Mutational analysis of a nanobody designed against a Clostridium thioesterase-like protein

The target is the fluoroacetyl-CoA-specific thioesterase-like domain-containing protein from Clostridium: MDFNALFKIGETLVNEYIVKSEDTADFIGNKGVTTLSTPSMIRFIEDTANHIVVDNMPQNYRSVGTKINVEHINPTSINTKVTVKATLVAIEGRKLSYTVEAFNEKCKIGFGIYEQHIINLGNFLSKD

The starting binder is a nanobody, numbered sequentially: DVQLVESGGGLVQPGGSLRLSCAASGDTISKYPMGWYRQAPGKQRELVATINKKVRSAYADSVKGRFTISRDNAKNTVYLQMNSLRPEDTAVYYCNANKRSRSGRRYNYWGQGTLVTVSS

Co-folded model of the target and the binder:
Amino acid sequence: MDFNALFKIGETLVNEYIVKSEDTADFIGNKGVTTLSTPSMIRFIEDTANHIVVDNMPQNYRSVGTKINVEHINPTSINTKVTVKATLVAIEGRKLSYTVEAFNEKCKIGFGIYEQHIINLGNFLSKD
Amino acid sequence: DVQLVESGGGLVQPGGSLRLSCAASGDTISKYPMGWYRQAPGKQRELVATINKKVRSAYADSVKGRFTISRDNAKNTVYLQMNSLRPEDTAVYYCNANKRSRSGRRYNYWGQGTLVTVSS
């Protein structure tokens, strides 16, 4: 199966998230730091990029993140909207590479590179 | 609640052609990846062709260049044009819709299948 035919270089996906209390650094142990944690910003980035595979692939395929290299450059308060953009920039067999950006309502809060591999879960055909 | 009904199977000689249709009801399929699978006796069901919501298609190596998947969103129908048929293409062919909910849960809908026999 030639996965390159299902994707277009330059395709951009955009998702929006609202920062919740469980998304803050305070929730994960940095007491008093009530802004979006870096791990949660990374989770938003991976979730956004994963939609290219989830929305375009047949049933037995999933994606697995293999590289994340991002900078978290501005804080975001709880209950603020975060917009994530993932742009597909390379396809190398089963490897998909993205540039990623994240914004709050005022400014860019993060950017970098994300890579994932497409995997097949086997014969998961008749049980759903 | 997508319902899928395949048609167009039959007996054909090697080198012949058939066009399979998959009529969908209960939901609009334009938003979903659609696929054709086949299962020969004693073998596992295998992906033959898929088409995504942006009308981009991919094929198994064994059928590439001979089979063409397409969709007609106005008729809520997916097709498989099968050319240069070989005895190895003999199988029951199944249509699949792979719906994703907002939560990310996947639902698979299958038709009943249509038999394609390629024989002299």

All structures and effects on binding described here come from computational prediction rather than laboratory measurement.

Relative to the starting design, the first parent, the mutations P33R, K53R and N108D make the predicted interaction much weaker. In the parent, Pro33 rests on target Met57, Lys53 forms a salt bridge with target Asp55, and Asn108 hydrogen-bonds to target Gln59. The variant cannot be placed reliably on the target, and no single mutation can be blamed.

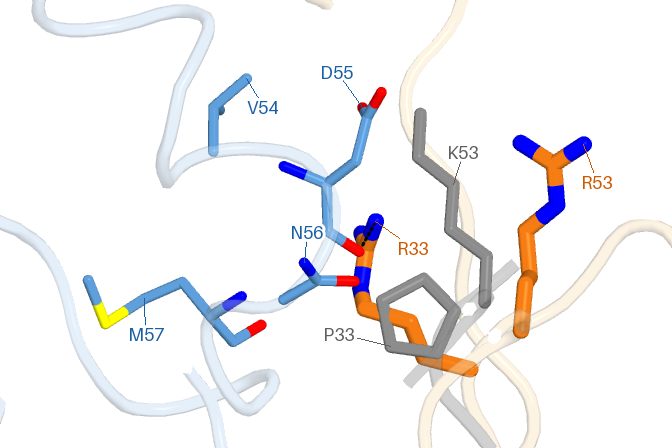
P33R and K53R beside target Asp55 and Met57, with old side chains in gray, new ones in orange and target residues in blue. Only one of the repeated predictions is pictured each time, with dashes for its possible hydrogen bonds; the text follows the consensus of the predictions, so the two can differ.

With P33R, R56Y and A58G, the binder is predicted to bind far less tightly. Besides replacing Pro33, this variant removes Arg56, which pairs with target Glu11, and the Ala58 methyl group, which touches target Met1 and Leu6. No dependable binding mode emerges to show which loss matters most.

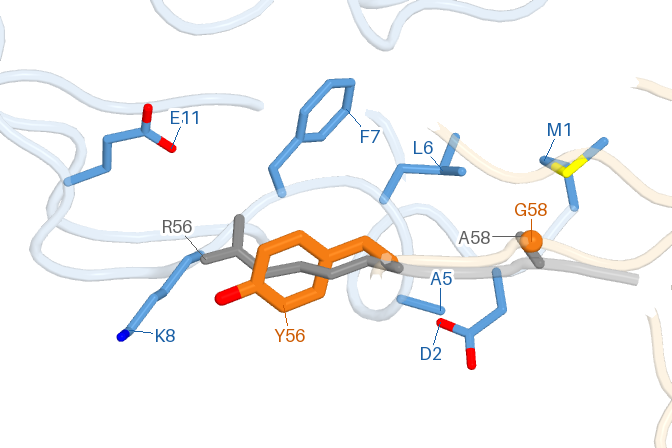
R56Y and A58G beside target Met1, Leu6 and Glu11.

For R56T alone, the computed verdict is strongly destabilizing. The parent's Arg56 lies against target Leu6 while its charged tip reaches Glu11. Threonine is short and neutral, so it can probably reproduce neither contact, although the variant's position on the target is too uncertain to confirm this.

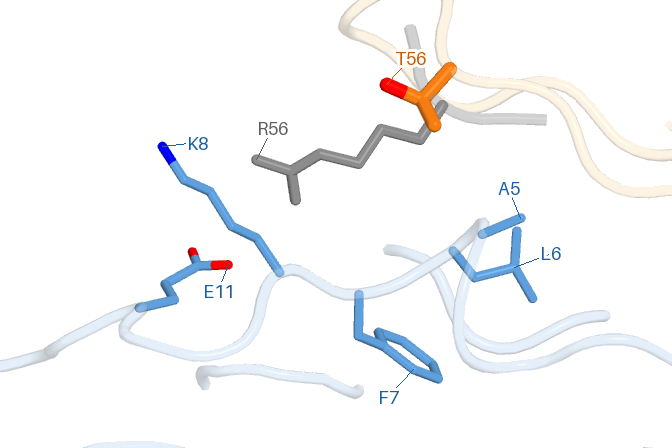
R56T beside target Leu6, Phe7 and Glu11.

The predicted outcome of P33I is a more stable complex. Pro33, in CDR1, touches only target Met57, whereas isoleucine also reaches target Asp55 and Asn56. The branched hydrophobic side chain seems to cover this surface more fully. The variant becomes the parent.

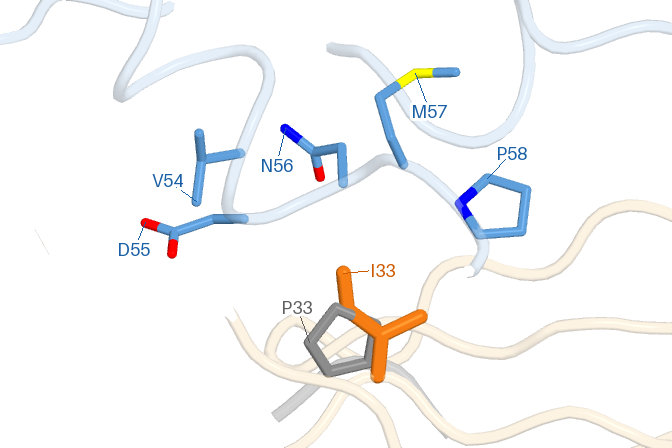
P33I beside target Asp55, Asn56 and Met57.

With N108R installed, the nanobody is expected to be an inferior binder. Both side chains contact target Gln59, but a hydrogen bond between binder Tyr37 and target Asn60 disappears. The longer arginine may therefore disturb the neighbouring interface without gaining a partner of its own.

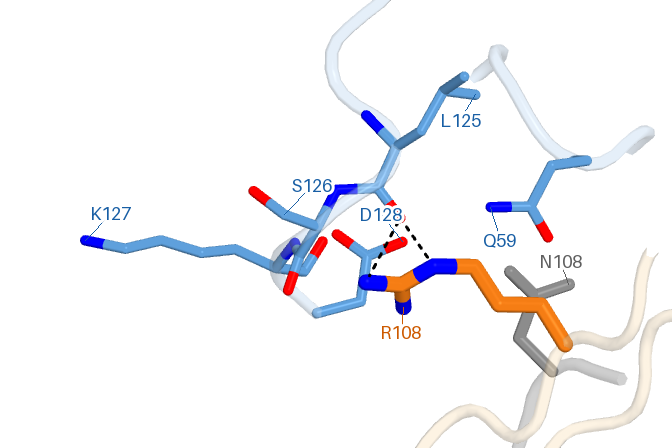
N108R beside target Gln59 and Leu125 to Asp128.

The binder bearing N52K falls far short of the parent in the prediction. Asn52, in CDR2, hydrogen-bonds to the backbone of target Leu6 and to target Asn56, linking separate stretches of the chain. Lysine is longer and cannot both donate and accept hydrogen bonds as an amide does, which may explain why no convincing complex forms.

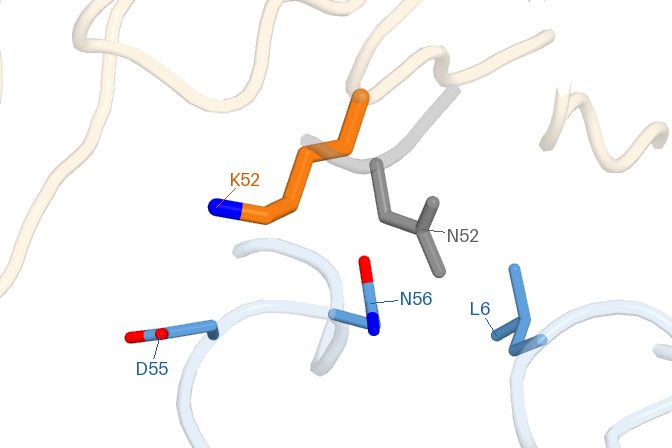
N52K beside target Leu6, Asp55 and Asn56.

Relative to the parent, K53R, G104F and R106L make the modelled interaction stronger. Arg53 preserves the salt bridge with target Asp55. In CDR3, Gly104 has no consistent partner, but Phe104 lies along the target helix at Asp47, Asn50, His51 and Val54, and binder Arg102 gains a backbone hydrogen bond to that histidine. Leu106 only grazes target Gln59, yet it removes a positive charge from beside target Arg62. Added aromatic packing and reduced repulsion are both plausible causes, and they cannot be separated here. All three mutations pass into the new parent.

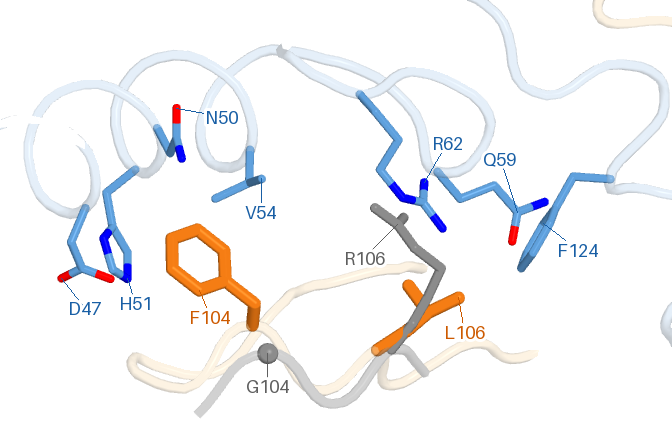
G104F and R106L beside target Asp47, Asn50, His51, Val54 and Arg62.

With T50V, N52E and R53K, the binder is computed to hold the target much less tightly. Val50 keeps the threonine's contacts with target Leu6 and Pro58, and Lys53 still pairs with target Asp55. Glu52 touches target Asn56 but lacks the asparagine's hydrogen bonds, and binder Lys54 and Arg56 lose their salt bridges to target Glu11. New contacts elsewhere, including binder Lys64 with target Asp2, do not compensate. N52E is the likeliest cause, though it is not isolated.

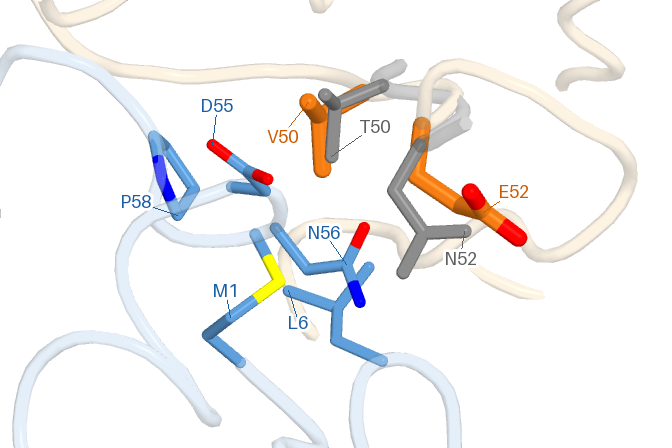
T50V and N52E beside target Leu6, Asn56 and Pro58.

For I33Y, the predicted verdict is a large loss of binding stability. The parent's Ile33 fits against target Asp55, Asn56 and Met57, whereas the tyrosine variant finds no well-defined placement. The site appears to accommodate a medium aliphatic side chain but not a long, rigid aromatic one.

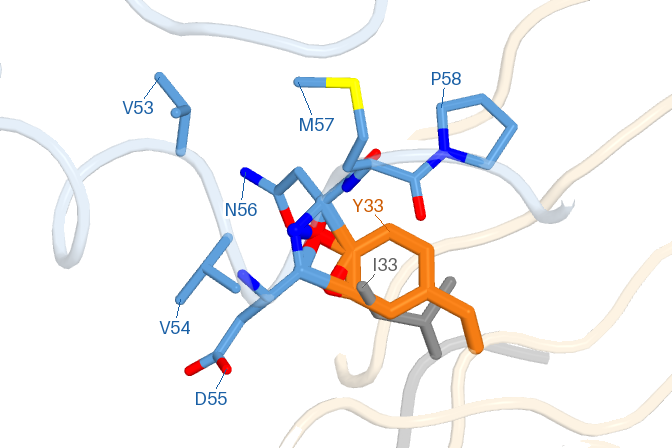
I33Y beside target Asp55, Asn56 and Met57.

The modelled outcome of N96K is a much less stable complex. Asn96 scarcely reaches target Gln59, and lysine makes fuller contact, while binder Arg56 newly touches target Lys8. However, binder Arg102 loses its hydrogen bond to target His51, and Phe104 loses contact with target Asp47. The longer side chain may shift CDR3 from its seat on the helix.

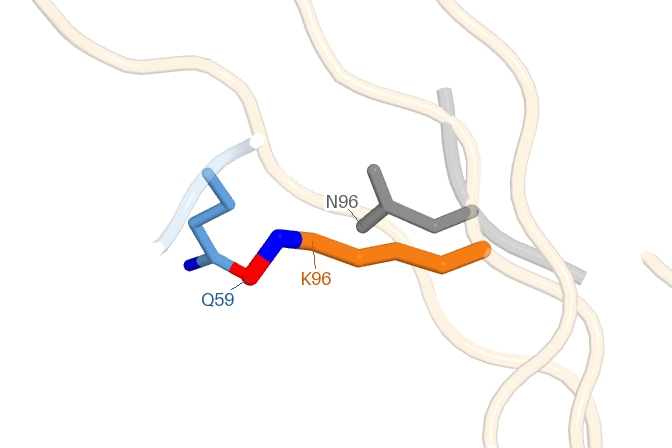
N96K beside target Gln59.

With T50V, Y59A and R102N installed, the nanobody is predicted to be a poorer binder. Val50 adds contact with target Met1, and binder position 59 is marginal as either tyrosine or alanine. Asn102 lacks the backbone hydrogen bond to target His51, and Phe104 parts from target Asn50, His51 and Val54. This looser hold on the helix probably outweighs the gains elsewhere, but which mutation causes it is unresolved.

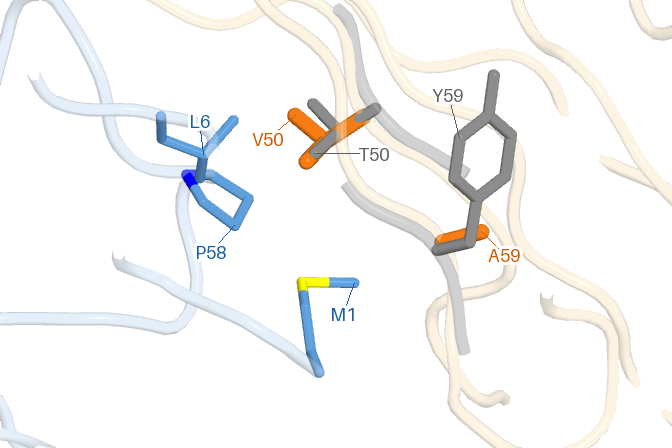
T50V and Y59A beside target Met1, Leu6 and Pro58.

The binder bearing T50M, R102F and F104S is computed to underperform the parent by a wide margin. Phe102 settles against target His51 and Val54, but Ser104 keeps none of the former ring's helix contacts. Met50 still touches target Leu6 and Pro58, while binder Leu47 loses Pro58 and Asn52 loses its bond to the Leu6 backbone. Both the missing ring and crowding by methionine could contribute.

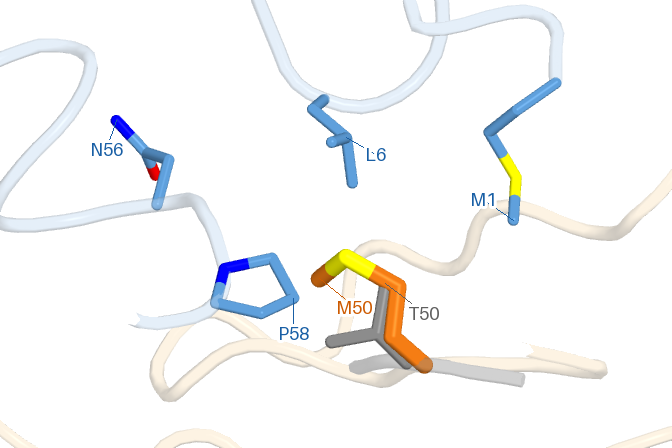
T50M beside target Leu6, Asn56 and Pro58.

Relative to the parent, N52I makes the predicted interaction far weaker. Isoleucine is not much larger than asparagine, but its side chain cannot hydrogen-bond to target Leu6 or Asn56, and the variant has no trustworthy docked position. Together with the lysine and glutamate variants, this suggests that the site needs a short, neutral amide.

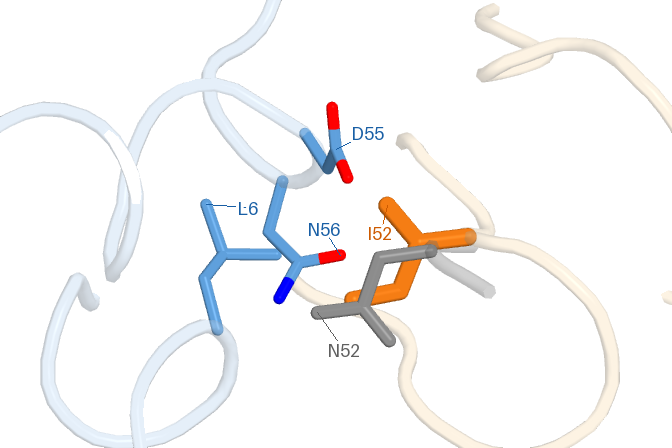
N52I beside target Leu6, Asp55 and Asn56.

With R100F, the binder is expected to bind more tightly. Arg100 contacts target Val54 and hydrogen-bonds to the Gln59 backbone, but holds its charge near target Arg62. Phe100 packs against both Val54 and Arg62. Exchanging repulsion for packing apparently outweighs the loss of that hydrogen bond and of the salt bridge between binder Arg53 and target Asp55. This variant becomes the parent.

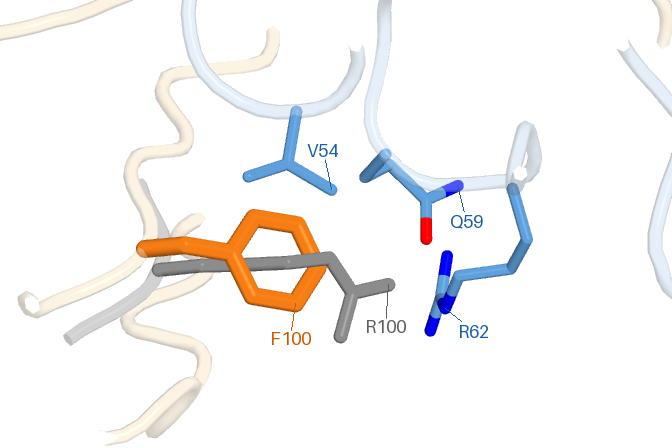
R100F beside target Val54, Gln59 and Arg62.

For F100M, the computed verdict is destabilizing. Methionine keeps contact with target Val54 but not Arg62, and binder Phe104 loses Val54, although binder Arg53 regains its salt bridge. Since methionine is also uncharged, the flat ring itself seems to contribute beyond merely removing a charge.

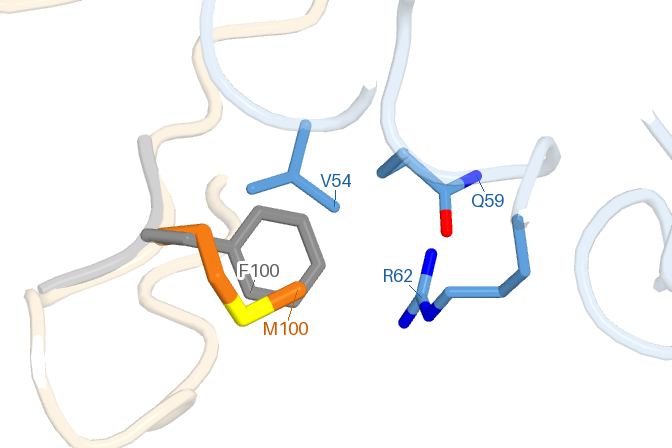
F100M beside target Val54, Gln59 and Arg62.

The predicted outcome of R56Y, N98K and F100R is a greatly destabilized complex. In the parent, Arg56 engages target Leu6, Phe7 and Glu11, Asn98 touches target Gln59, and Phe100 covers target Val54 and Arg62. The variant yields no reliable arrangement to inspect, though the earlier single mutations suggest that replacing Arg56 and restoring Arg100 are both costly.

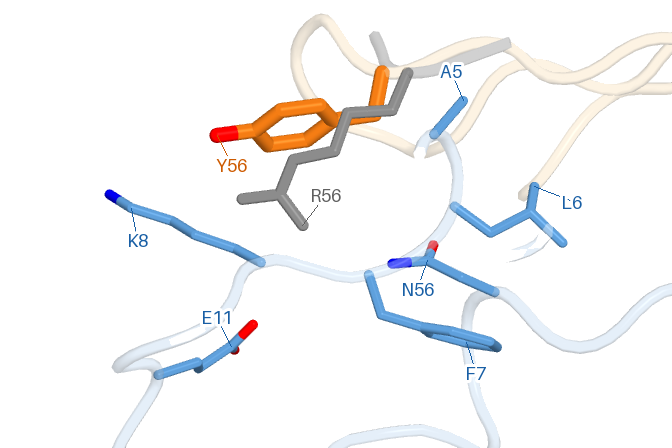
R56Y beside target Leu6, Phe7 and Glu11.

The best design overall carries P33I, K53R, R100F, G104F and R106L. It is predicted to bind far better than the starting nanobody, with moderate confidence in its modelled interface.

Its sequence is: DVQLVESGGGLVQPGGSLRLSCAASGDTISKYIMGWYRQAPGKQRELVATINRKVRSAYADSVKGRFTISRDNAKNTVYLQMNSLRPEDTAVYYCNANKFSRSFRLYNYWGQGTLVTVSS

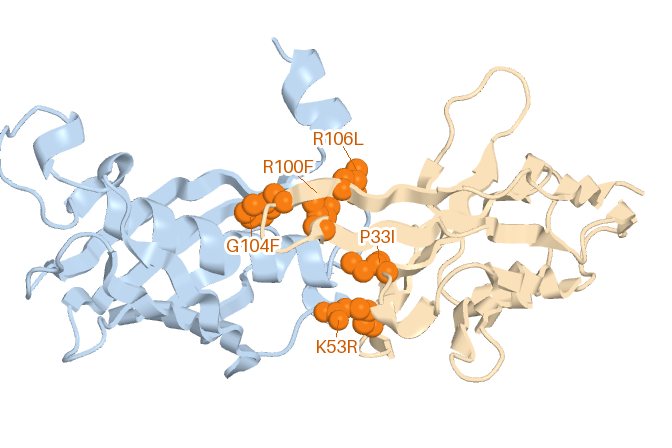
The final complex, with the target in pale blue, the binder in pale orange and side chains that differ from the start as orange spheres.

Against this target, the predictions favor a polar CDR2 combined with hydrophobic packing from the other loops. In CDR2, Asn52 supplies an amide between target Leu6 and Asn56, and Lys54 and Arg56 supply positive charge for target Glu11. Binder Leu47, Thr50 and Ala58 cover the nonpolar patch of target Met1, Leu6 and Pro58. Binder position 33 fares best with isoleucine, and position 100 with an aromatic ring against target Val54 and Arg62. Phe104 on the target helix and a neutral residue at 106 also appear favorable, although neither is tested alone.

The predictions disfavor replacing binder Asn52 or Arg56, placing tyrosine at 33, introducing long cationic side chains at 96 or 108, and leaving positive charge beside target Arg62. They also count against changes that gain a local contact while loosening CDR3 from the helix around target His51.